Student: The target is a response regulator receiver domain-containing protein from Methylocapsa palsarum.

Target sequence: MTPVSGLCLIVEDDPWIAFDLADYVSFSGYVLAGPFTTCRETLAYLKNQTPTLAIIDIKVLDGSSRLIIEKLTQKGVPFIIYSGYSRKHFTYTEIGSHTEWIQKPASAEKVLSAAERLLIPS

Starting minibinder: DEFERALRALREAVEANSYARVVEAMRDLLRIRAGQPEIPFSTEPYAGRPLTPDQRARIEAVLEALDRELEERRRRAAQ

Co-folded model of the target and the binder:
């Protein structure tokens, strides 16, 4: 039984980080979308699918996640940017109001909890 | 026994010093534990790469945890 679960999109090209997040997210009752290692794969998925929430690396094998971020914002999907980069490399106009930046490393629990807080309307 | 085969594949991948095979085995373990038909994580980007000492150390710790999980699964199956 998965009381708050839904479909959790993970975009991450580091296998260690991707599988640690995915294990925890799945254990917490979500169905996995991904983990995907590229923007191309992620955008193909998003063409016809809408996840409940997402955990997105800012840069993956084929470049910046900018188009993924734009698509998630258009769909109204809350997401966490989980990045080894400092957020000072990005302007506020690239990150919507239903997002939060978490700099690596952090526990999978912290990352998922942050994403779930974005699901709760205030 | 699917879990046991995936764990064996992980050990063999470490012995072969192949990062791509380690990733493949870890993907299989995730698939089994998540109960999903497939996990789309590509292994091609890691082809030809050996394990670093840090990666090897982390995988050895993961193997110890997975051995405990296998024993638990066997104990439940024997009830």
């Amino acid at each position: 039984m998965t009381p708050v679960s839904g479909l959790c999109l993970i975009v991450e090209d580091d296998p260690w980080i991707a599988f640690d997040l995915a294990d925890y997210v799945s254990f917490s009752g979500y169905v996995l979308a991904g983990p995907f290692t590229t923007c191309r794969e992620t955008l193909a998925y998003l063409k016809n699918q809408t996840p409940t929430l997402a955990i997105i690396d800012i840069k993956v094998l084929d470049g910046s996640s900018r188009l993924i971020i734009e698509k998630l914002t258009q769909k109204g999907v809350p997401f966490i940017i989980y990045s080894g980069y400092s957020r000072k490399h990005f302007t506020y106009t690239e990150i919507g109001s239903h997002t939060e930046w978490i700099q690596k490393p952090a526990s999978a629990e912290k990352v998922l909890s942050a994403a779930e807080r974005l699901l709760i309307p205030s | 026994d699917e879990f046991e085969r995936a764990l064996r594949a992980l050990r063999e991948a470490v012995e072969a010093n192949s990062y791509a095979r380690v990733v493949e085995a870890m993907r299989d373990l995730l698939r089994i534990r998540a109960g999903q038909p497939e996990i789309p994580f590509s292994t091609e980007p890691y082809a030809g790469r050996p394990l670093t000492p840090d990666q090897r150390a982390r995988i050895e710790a993961v193997l110890e945890a997975l051995d405990r999980e296998l024993e638990e699964r066997r104990r439940r199956a024997a009830q």

Tutor: All structures and binding effects here are computed, not measured, and may be mistaken.

Student: The first trial is P45->A/Q55->A. The binder's loop residue P45 rests on target L61, while Q55 in helix 3 has no lasting contact. What happens?

Tutor: Predicted affinity increases, and this becomes the parent. A45 still meets L61, and A55 grazes target W16. A small, helix-friendly side chain may suit the space beside that ring, but neither substitution can be credited alone.

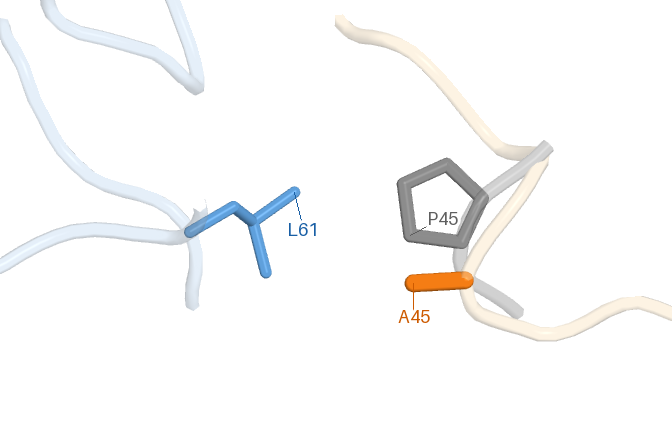
P45->A beside target L61, with the old side chain gray, the new one orange and target residues blue. These views use one predicted model apiece and draw its polar contacts as dashes; only those that persist from model to model count as bonds in the text.

Student: What about M26->A/R33->S in helix 2? M26 lies against target W16 and F19, and R33 forms a salt bridge with target D23.

Tutor: The pair is predicted to weaken binding greatly, so the parent stays. No reliable bound arrangement emerges, plausibly because hydrophobic packing and a charge pair disappear together.

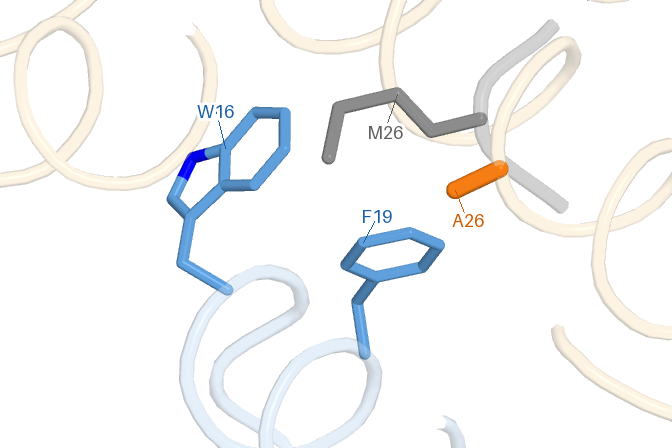
M26->A with target W16 and F19.

Student: M26->P/L30->E changes that methionine again, plus a helix 2 leucine touching target F19, A22, D23 and L32.

Tutor: The calculation strongly disfavors it and cannot place the binder with confidence. Proline probably disrupts the helix, while glutamate brings negative charge to a largely hydrophobic patch beside D23.

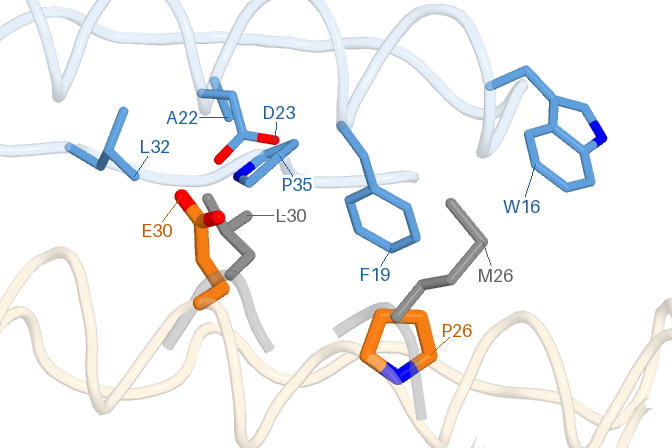
M26->P/L30->E laid onto the parent's pose, near target W16, F19, A22, D23 and L32.

Student: And V22->F? This helix 2 valine only brushes target W16.

Tutor: The modelled interface deteriorates. F22 does lie against W16, but binder Y19 loses its hydrogen bond to that tryptophan, and binder M26 loses its contact there. The new ring seems to displace more useful partners.

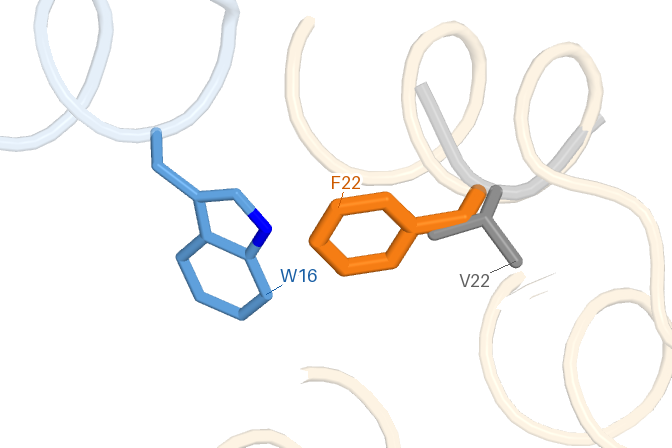
V22->F beside target W16.

Student: L30->D/F41->L alters the same leucine as before and the binder's loop phenylalanine, which contacts target D13, P15, A18, F19, P35 and T37.

Tutor: Predicted affinity decreases sharply, and the binder's position becomes uncertain. Aspartate may be repelled by target D23, and leucine may underfill the ring's site. Their shares cannot be separated here.

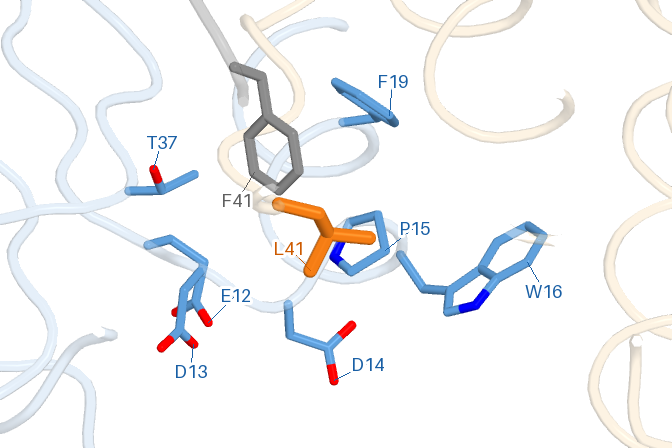
F41->L laid onto the parent's pose, near target D13, P15, F19 and T37.

Student: How about Y19->W/F41->Y? Besides that loop ring, it changes Y19 in helix 2, which leans on target W16 and hydrogen bonds to it.

Tutor: This is predicted to be very harmful. W19 touches target P15 and W16 without the hydrogen bond. Y41 keeps target P15, A18 and P35 but loses D13, F19 and T37, and binder V23 and R27 also leave F19. The added hydroxyl may fit poorly, though the bulkier tryptophan could be responsible too.

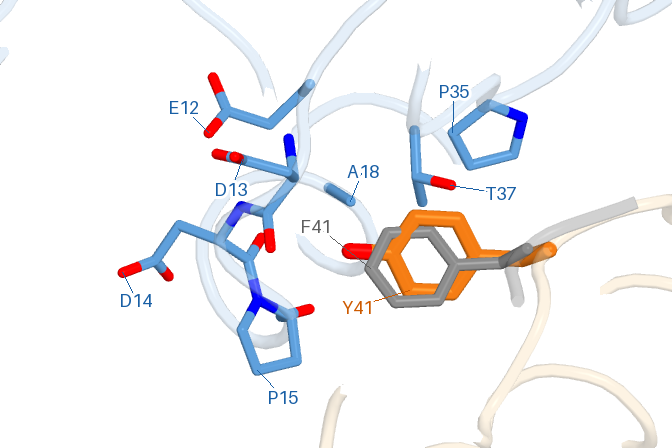
F41->Y among target D13, P15, A18, P35 and T37.

Student: In R27->N/I59->G, the helix 2 arginine starts against target F19, and the helix 3 isoleucine against target W16.

Tutor: The modelled interface deteriorates badly. N27 makes no stable contact, and G59 hardly reaches W16. Binder L10, V14 and V22 now meet W16, while binder Y19 leaves it and V23 leaves F19. Shorter side chains and a flexible glycine probably let the packing rearrange, and the new contacts do not compensate.

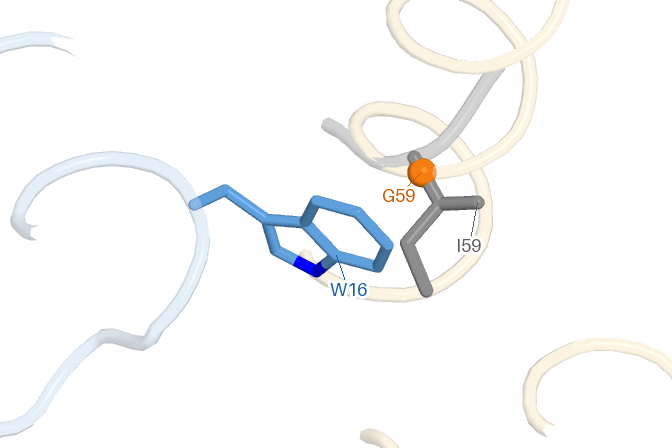
I59->G beside target W16, with the parent laid onto the new pose.

Student: What does Y19->N do alone, given the tyrosine's packing and hydrogen bond with target W16?

Tutor: It is predicted to weaken binding. N19 has no persistent partner on the target. Asparagine can form hydrogen bonds, but is probably too short here and offers no aromatic face.

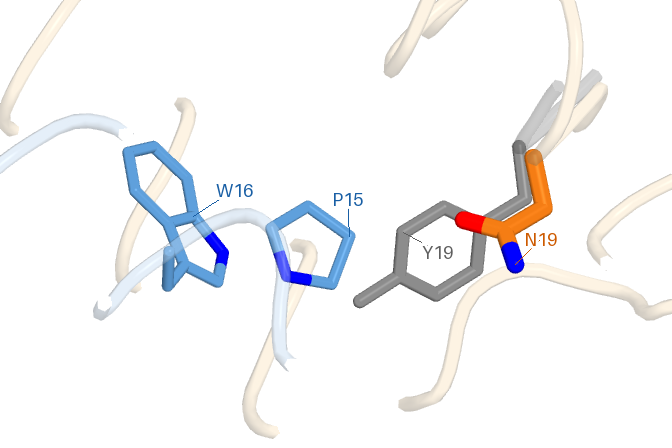
Y19->N near target P15 and W16.

Student: L30->F puts a ring where the binder's leucine meets target F19, A22, D23 and L32. How does it fare?

Tutor: Predicted affinity decreases steeply. F30 retains those neighbors and adds target S26, while binder V23 loses target F19. The contacts hardly explain so large a drop, although extra bulk might lever helix 2 away.

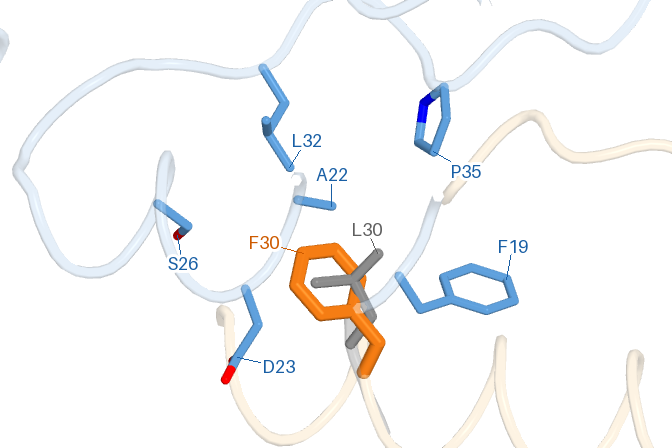
L30->F with target F19, A22, D23, S26 and L32.

Student: And F41->V alone, where the binder's loop settles among target P15, A18, F19 and P35?

Tutor: It is heavily disfavored by the calculation, which finds no dependable docking. Valine is hydrophobic but short and branched, so it probably cannot span the surface that phenylalanine covers.

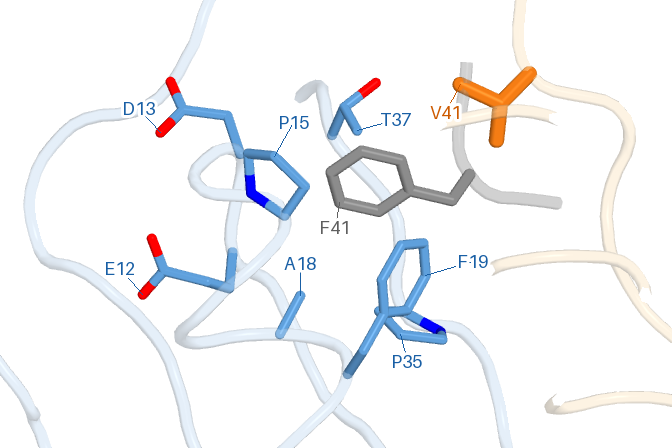
F41->V laid onto the parent's pose, among target D13, P15, A18, F19, P35 and T37.

Student: R33->P/A55->G replaces the arginine paired with target D23 and the alanine grazing target W16.

Tutor: Binding is predicted to weaken severely, with no well-defined complex. Proline cannot make the salt bridge, and both new residues tend to destabilize helices, so either could contribute.

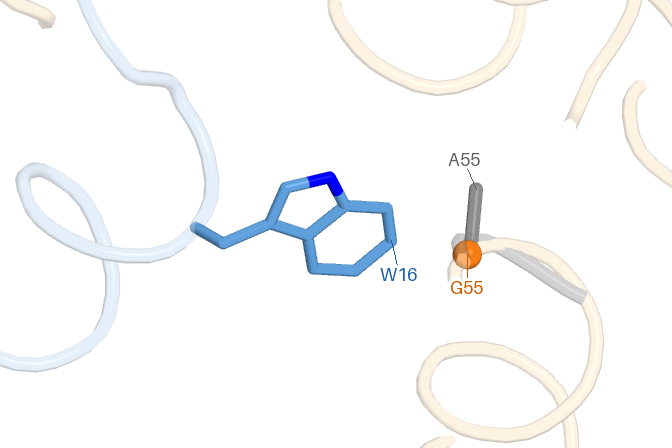
A55->G laid onto the parent's pose, beside target W16.

Student: What of M26->V/F41->Y? The methionine spans target W16 and F19, and the phenylalanine fills the site around target P15 and P35.

Tutor: The modelled interface deteriorates greatly. V26 keeps only F19, and Y41 only target P35 and T37. Binder S42 gains a hydrogen bond to target E41, and binder L30 and Q36 reach target P35 and V31, respectively. However, binder Y19 releases W16 and V23 releases F19, suggesting that contacts elsewhere cannot replace a hold on these rings.

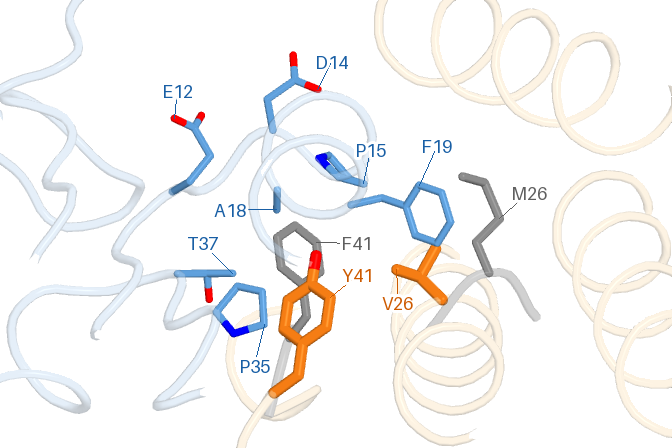
M26->V/F41->Y with target P15, A18, F19, P35 and T37.

Student: R33->N changes only the binder's salt bridge partner for target D23.

Tutor: That is predicted to be highly harmful, leaving the binding mode unresolved. Asparagine lacks arginine's reach and charge, so this single substitution suggests that the salt bridge matters in itself.

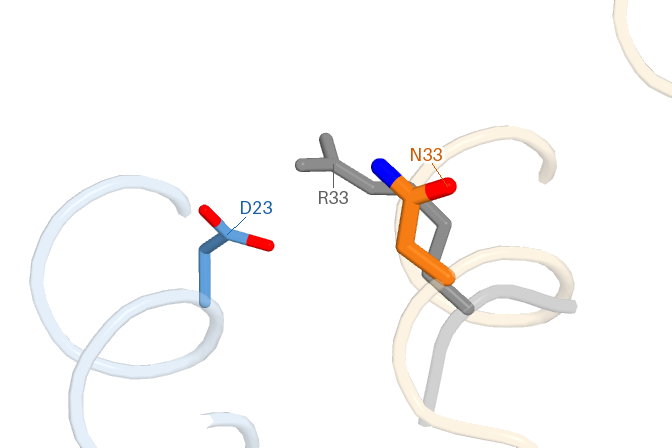
R33->N beside target D23.

Student: What about I39->K? This binder loop residue only skims target L32, G34 and P35.

Tutor: There is a large decrease in predicted affinity, and no trustworthy placement. Such light contacts do not explain it. Perhaps isoleucine supports the loop carrying binder F41, or a charge is costly beside this nonpolar surface.

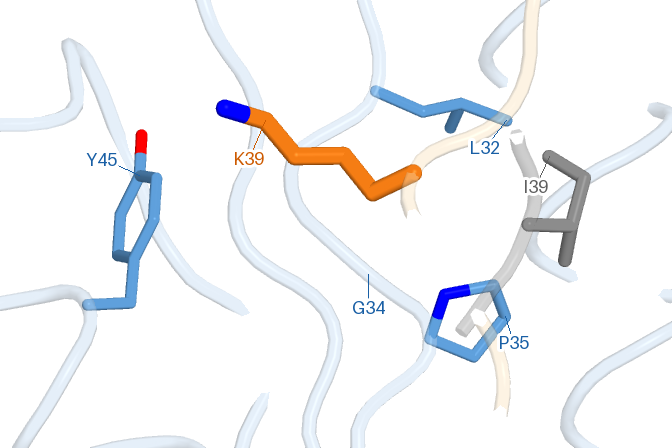
I39->K near target L32, G34 and P35.

Student: I59->L swaps the helix 3 residue resting on target W16 for its isomer.

Tutor: The modelled interface improves, and this becomes the parent, with A45 and A55 retained. L59 still rests on W16, so the contacts show no clear cause. Leucine may fit the ring better, and it generally suits helices more than isoleucine does.

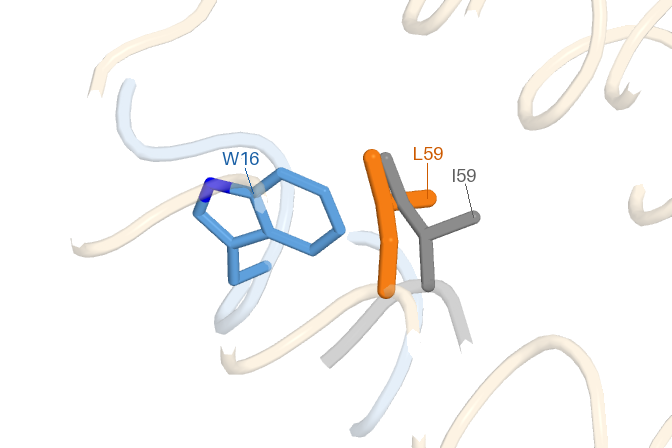
I59->L beside target W16.

Student: And A34->N? That helix 2 alanine lies just within reach of target S26 and L32.

Tutor: The calculation strongly disfavors it, giving no convincing complex. There may be too little room for a larger polar group, even though alanine makes little contact.

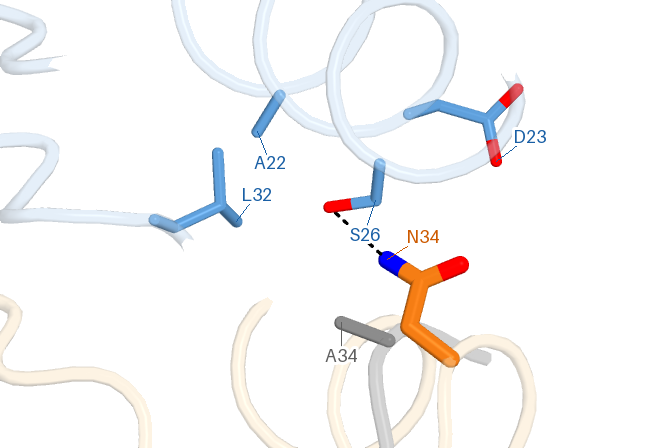
A34->N near target A22, D23, S26 and L32.

Student: A34->T/P40->Y changes that alanine along with the binder's loop proline, which sits against target G34 and F36.

Tutor: Together they are predicted to weaken binding greatly. The binder shifts: T34 has no regular contact, Y40 just grazes target D20, and binder Y19 and V23 lose target W16 and F19, respectively. Crowding at position 34 or loss of proline's rigidity could be responsible.

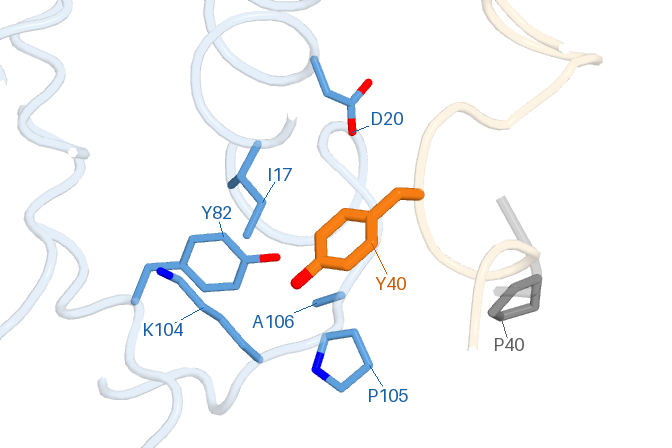
P40->Y near target I17, D20 and Y82, with the parent laid onto the new pose.

Student: Which design comes out best overall?

Tutor: The one carrying P45->A/Q55->A/I59->L. It is favored over the start by the calculation and has a confidently modelled interface, with both A55 and L59 against target W16.

Final sequence: DEFERALRALREAVEANSYARVVEAMRDLLRIRAGQPEIPFSTEAYAGRPLTPDARARLEAVLEALDRELEERRRRAAQ

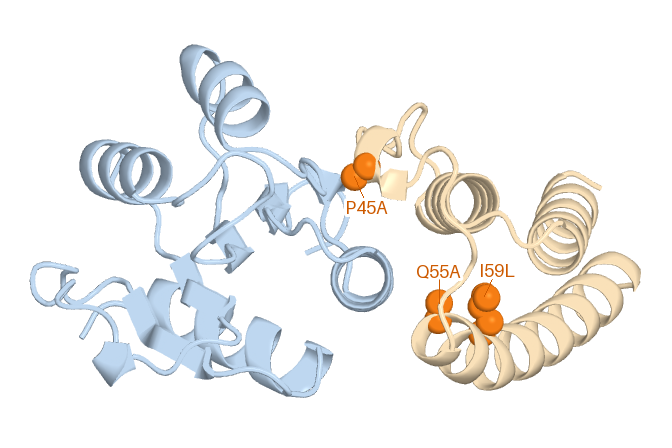
The final complex, with the target pale blue, the binder pale orange and the substituted side chains A45, A55 and L59 as orange spheres.

Student: So what does this target want from a binder?

Tutor: The predictions favor closely fitted packing around target P15, W16 and F19. Around W16, that means a hydrogen-bonding tyrosine at binder position 19 and leucine at 59, alongside M26, A55 and R58. Binder V23, M26, R27 and L30 cover F19, with leucine preferred to a ring at 30. Position 41 favors phenylalanine, and 33 a long, positive side chain for target D23. Binder Q36 and Y46 hydrogen bond to the target backbone, though no trial tests them.

The predictions disfavor extra bulk at binder positions 22, 30 and 34, short side chains at 19, 33 and 41, and lysine at 39. Helix prolines or glycines, acids at 30 and tyrosine at 41 also look unfavorable, but appear only in paired substitutions. Overall, the calculation favors preserving the fit around target W16 and F19 over gaining contacts that disturb it.